The starting design is an 86-residue helical minibinder directed at a flavin reductase like domain-containing protein from Actinomycetota.

Target sequence: MIDPVLKRSLGQMIKGVEVVGAHHEGVSRAFCSHWVTQVSFEEPIVMSSVSPKHDTYPLMVASGQFSVSILAGDQVDVGQYFSYPGRKFRYIADEYLDELPGSRLPVVRNCIAWLRCEIFQQMTMVDHELLFARVVEVGPGRLKEPPLLYSSRLGWRITGDKAREPGTSVRDALLERLAAAGFDAGPDDDGDDA

Starting binder sequence: SNMTQPERLAAKRRNAAEILRVAKAQGVADDPHFVDDYRLLLILIALVAKALAAGDDGAFKFFAAMARQLIGELKEKLGMPPSDDQ

All structures and effects on binding described here come from computation, not from measurement.

The binder meets the target with its second and third helices. On helix 2, H33 rests against target Y91, D36 forms salt bridges with target R29 and R90, and D37 also pairs with R29. Binder R39 and L40 lie against target V27, and I43 fits among target H24, V27 and L59. Further along, L44 touches target P58, and L47 covers target P58 and A62.

On helix 3, F62 meets target P52, F63 lies across target Y57, P58 and V61, and M66 also contacts P58. Binder E73 forms a salt bridge with target R87. Each candidate is compared with the baseline, the best design so far, which at first is the starting design.

## Candidate 1: L40->V

With L40->V, the design ranks far worse, and the baseline stands. Leucine at this helix 2 position rests on target V27, whereas the valine variant cannot be placed reliably on the target. Valine is shorter and its branched side chain suits a helix less well, so hydrophobicity alone is probably not enough here.

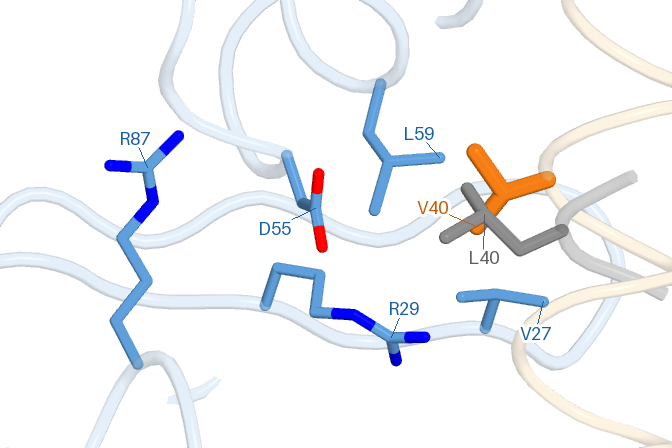
Binder change L40->V, with the old side chain in gray, the new one in orange, and target V27, R29, D55, L59 and R87 in blue. Dashes in these pictures mark polar contacts in a single prediction; the text follows the consensus of the predictions, so the two can differ.

## Candidate 2: L40->D and F62->M

Combining L40->D with F62->M is predicted to diminish binding sharply, and neither is kept. The original residues contact target V27 and P52, respectively, but the variant has no dependable bound arrangement. A carboxylate beside nonpolar V27 is a plausible cause, although the two changes are not separated.

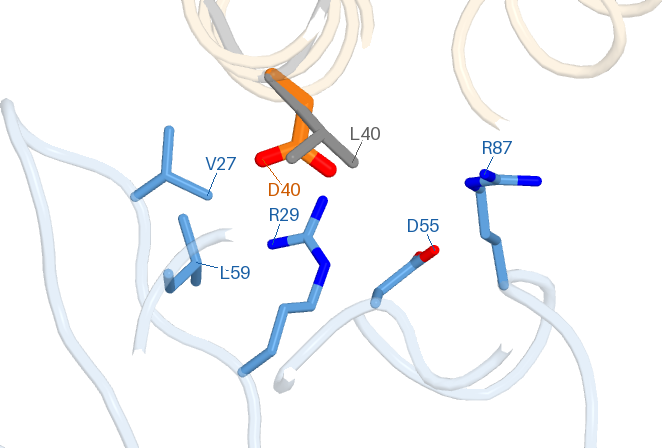
L40->D, with the variant laid onto the baseline's pose near target V27, R29, D55, L59 and R87.

## Candidate 3: F63->G and L70->Y

For F63->G with L70->Y, both on helix 3, predicted affinity is lower, so the baseline is unchanged. Glycine gives up the ring's contacts with target Y57, P58 and V61. Binder L70 has no consistent partner, and Y70 only grazes target D55. The lost aromatic packing may outweigh both this and a new contact between binder L40 and target L59, but neither change is tested alone.

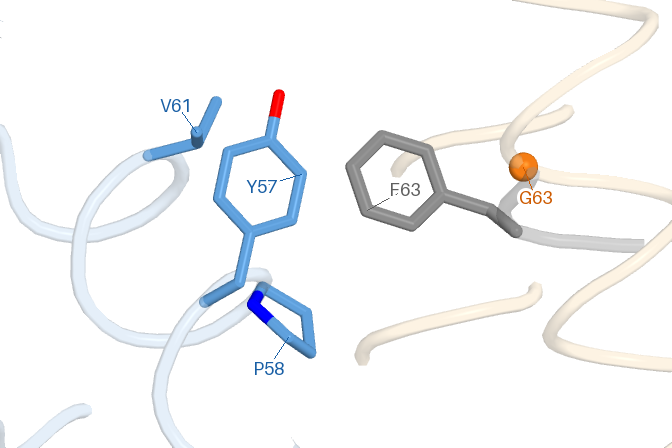
F63->G beside target Y57, P58 and V61.

## Candidate 4: R39->S

R39->S ranks about level with the baseline and is not adopted. The arginine on helix 2 leans against target V27, which serine scarcely reaches. That contact appears to contribute little, perhaps because binder L40 and I43 also cover V27.

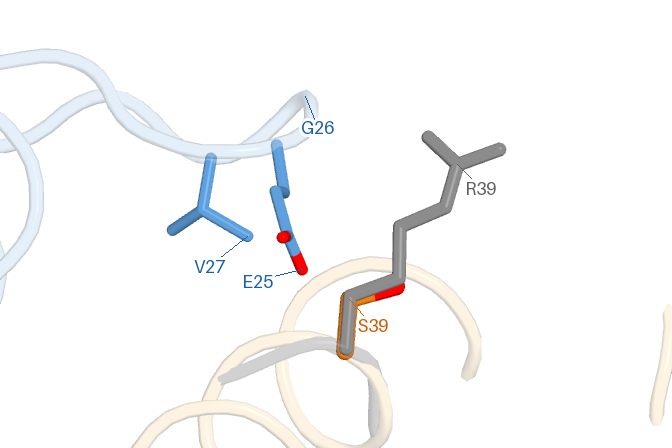
R39->S beside target E25, G26 and V27.

## Candidate 5: H33->E and L47->E

When H33->E and L47->E are made together, the predicted effect is strongly negative, and both are dropped. In the baseline, H33 meets target Y91 and L47 meets target P58 and A62. The variant's position on the target is uncertain. Burying glutamate against proline and alanine should be costly, though losing the histidine could also matter.

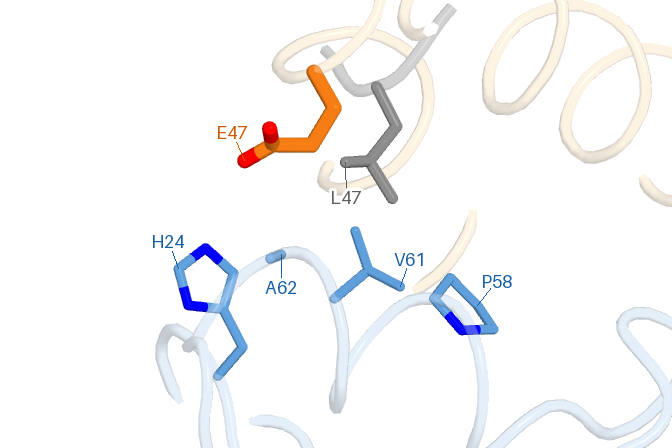
L47->E near target H24, P58, V61 and A62.

## Candidate 6: M66->K

M66->K is predicted to boost binding and enters the baseline. Methionine on helix 3 simply rests against target P58. Lysine keeps that contact while adding a hydrogen bond to the backbone of target K53 and a salt bridge with target D55. Its hydrocarbon stem and charged tip seem to suit this border between nonpolar and polar surface. Elsewhere, binder D37 gains a salt bridge with target R87.

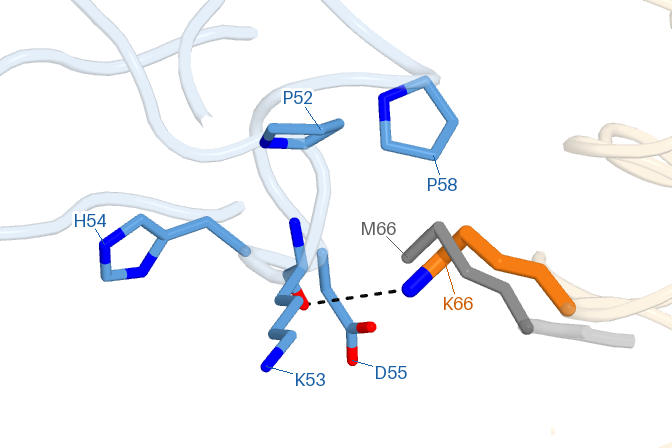
M66->K with target P52, K53, H54, D55 and P58.

## Candidate 7: F62->W

After F62->W, predicted affinity is essentially unchanged, and phenylalanine stays. In the current baseline, F62 contacts target P52 and Y57, while tryptophan contacts P52 and K53. The larger ring apparently trades one neighbour for another without net benefit.

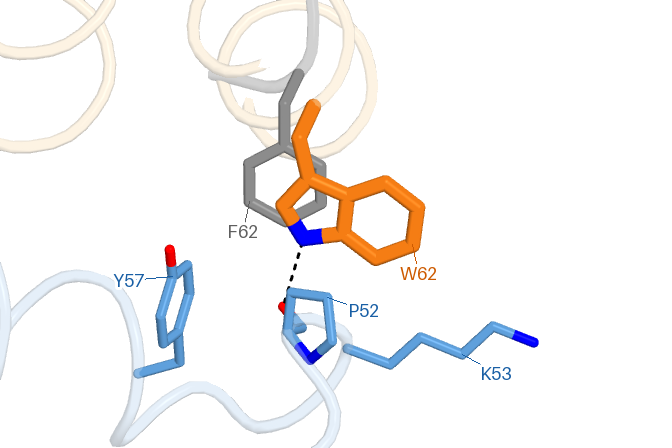
F62->W beside target P52, K53 and Y57.

## Candidate 8: I43->Q and L47->I

The pair I43->Q and L47->I ranks far worse and is set aside. Binder I43 nestles among target H24, E25, V27 and L59, and L47 lies over target P58 and A62. No trustworthy placement emerges for the variant. Glutamine brings a polar amide into a partly nonpolar site, and isoleucine alters the shape at position 47, so either could unseat helix 2.

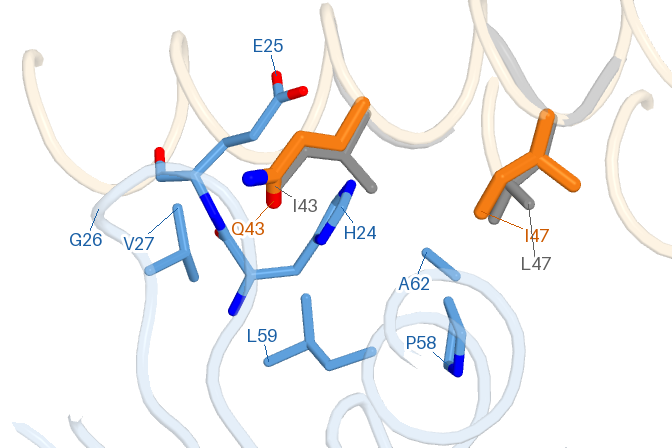
I43->Q and L47->I, laid onto the baseline's pose near target H24, V27, P58, L59 and A62.

## Candidate 9: L47->P

L47->P gives much lower predicted affinity, so leucine remains. Where the baseline covers target P58 and A62 with this residue, the variant cannot be positioned with any certainty. Proline lacks the backbone amide hydrogen that a helix needs, and it probably distorts helix 2 as well as removing the leucine's packing.

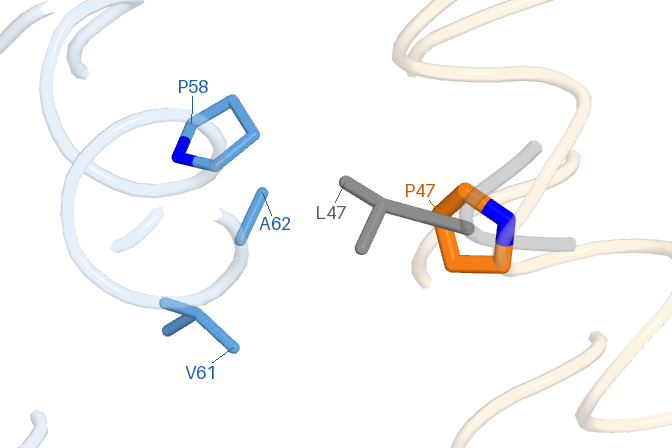
L47->P near target P58, V61 and A62.

## Candidate 10: D36->Y

The predicted effect of D36->Y is large and negative, and the baseline holds. Aspartate on helix 2 forms salt bridges with target R29 and R90. Tyrosine lies against both arginines and hydrogen-bonds to R29, including through a backbone contact, but carries no charge. These basic residues seem to favor an acidic partner over a bulky neutral one.

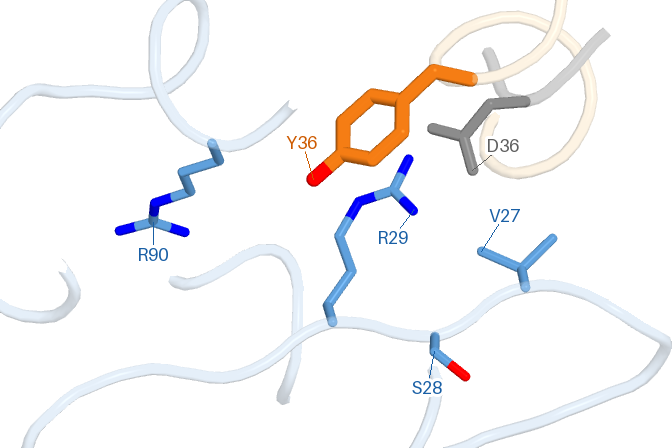
D36->Y with target V27, S28, R29 and R90.

## Candidate 11: L44->T

With L44->T, the design ranks better and becomes the baseline. Leucine on helix 2 sits against target P58 and threonine only brushes it, so the local contact does not explain the gain. Elsewhere, binder D37 regains its salt bridge with target R29, and L40 picks up target V27 and L59. Meanwhile, binder D36, F62 and K66 lose contacts with target R90, Y57 and P58, respectively. The smaller side chain may let the helices settle differently.

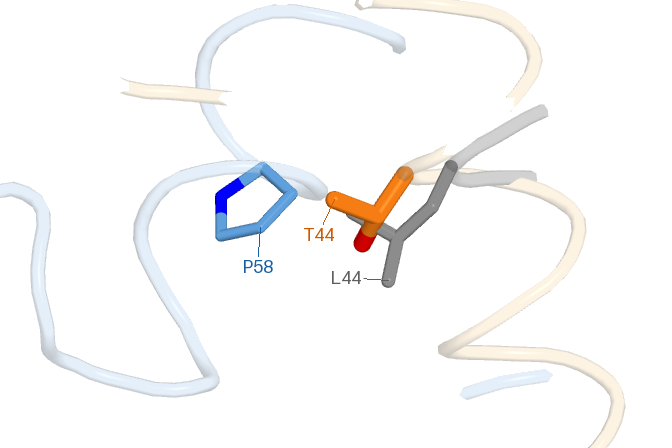
L44->T beside target P58.

## Candidate 12: K77->D

K77->D has a roughly neutral predicted effect and is not carried forward. Lysine on helix 3 sits near the similarly charged target R90, whereas aspartate forms a salt bridge with target R87. Binder E73 also gains a backbone hydrogen bond with R87. These contacts look favorable and leave the flat outcome unexplained.

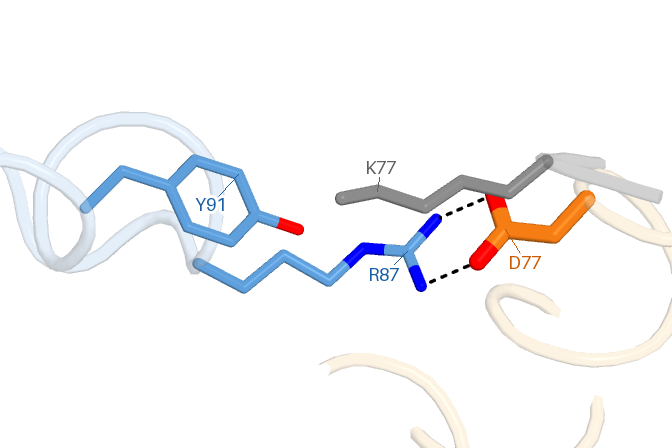
K77->D near target R87 and Y91.

## Candidate 13: H33->V and I43->K

Together, H33->V and I43->K are predicted to diminish binding greatly, and both are discarded. Baseline H33 touches target Y91, and I43 touches target H24, V27 and L59, but the variant finds no convincing fit. A charge against V27 and L59 is a likely liability, although the share due to H33->V is unknown.

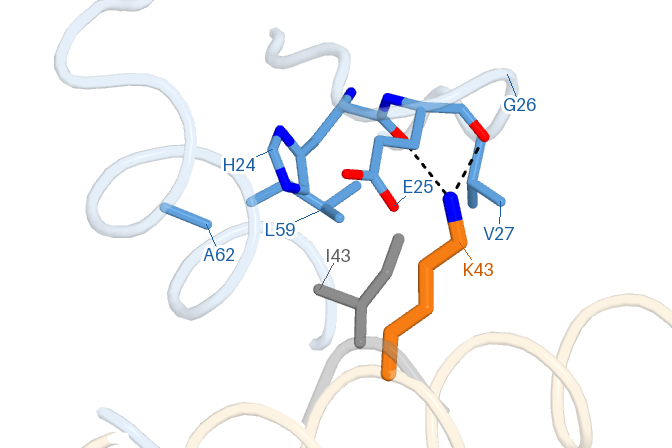
I43->K among target H24, E25, G26, V27, L59 and A62.

## Candidate 14: D37->A

D37->A leaves the ranking about where it was, and aspartate is retained. Its salt bridges with target R29 and R90 give way to a marginal contact between alanine and R29. Binder K77 also ceases to lie close to R90, which may offset the loss. Alternatively, this acid may simply matter less than binder D36.

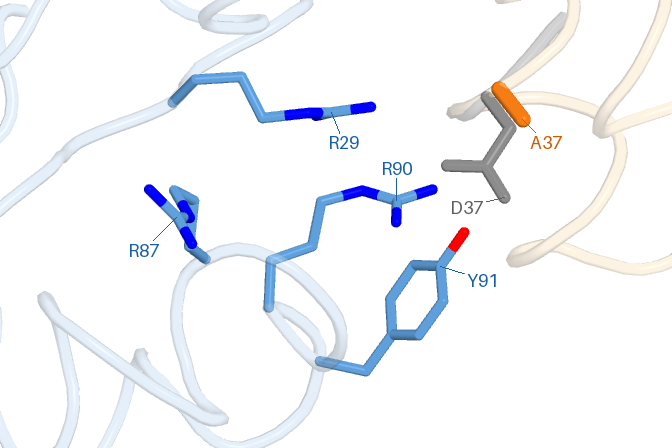
D37->A with target R29, R87, R90 and Y91.

## Candidate 15: F62->R and K77->D

With F62->R and K77->D, predicted affinity is higher, and both join the baseline. Phenylalanine lies against target P52, T124 and E129. Arginine still contacts P52 and E129, while forming hydrogen bonds with target Y57 and T124 and a salt bridge with E129. Position 77 again exchanges proximity to target R90 for a salt bridge with R87. Because K77->D alone is neutral on the same baseline, the arginine probably supplies the gain, though the two may cooperate.

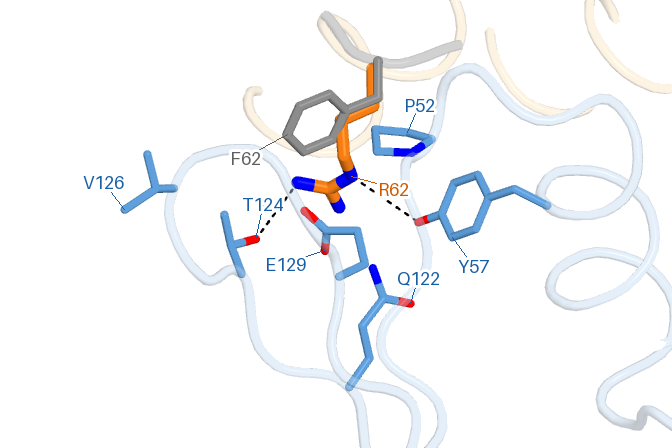
F62->R among target P52, Y57, Q122, T124, V126 and E129.

## The final design and the target's preferences

The best design overall is candidate 15, which carries L44->T, F62->R, M66->K and K77->D. It ranks far better than the starting design, and its interface is modelled with confidence.

Final binder sequence: SNMTQPERLAAKRRNAAEILRVAKAQGVADDPHFVDDYRLLLITIALVAKALAAGDDGAFKRFAAKARQLIGELKEDLGMPPSDDQ

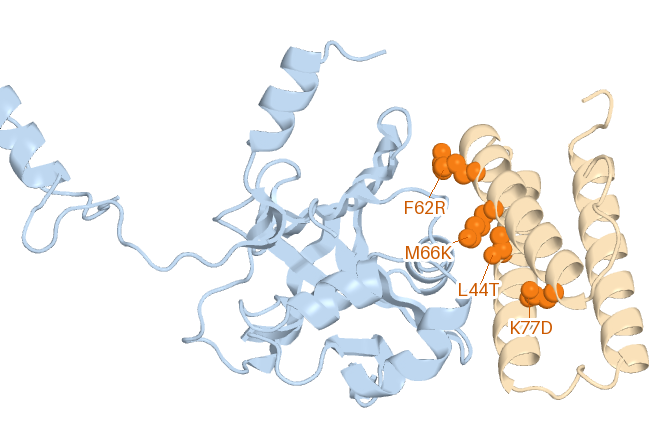
The whole final complex, with the target in pale blue, the binder in pale orange, and side chains that differ from the start as orange spheres.

The predictions favor a hydrophobic centre, with binder L40, I43, L47 and F63 covering target V27 and the helix running from Y57 to A62. Single changes support leucine over valine at 40 and over proline at 47. The evidence for I43 and F63, and for binder H33 against target Y91, comes only from paired changes and is less certain. At binder position 44, the smaller threonine is preferred to leucine.

Around this centre, the predictions favor complementary charge: aspartate at 36 facing target R29 and R90, lysine at 66 reaching target D55 and the K53 backbone, and probably arginine at 62 reaching target E129. Binder E73 and D77 both pair with target R87, but the former is untested and the latter is neutral alone. Binder positions 37 and 39 tolerate smaller, uncharged residues. The changes to avoid are shortening L40, putting proline into helix 2 at 47, replacing D36 with a neutral aromatic and, most likely, stripping away F63 or placing polar or charged groups at 40, 43 or 47.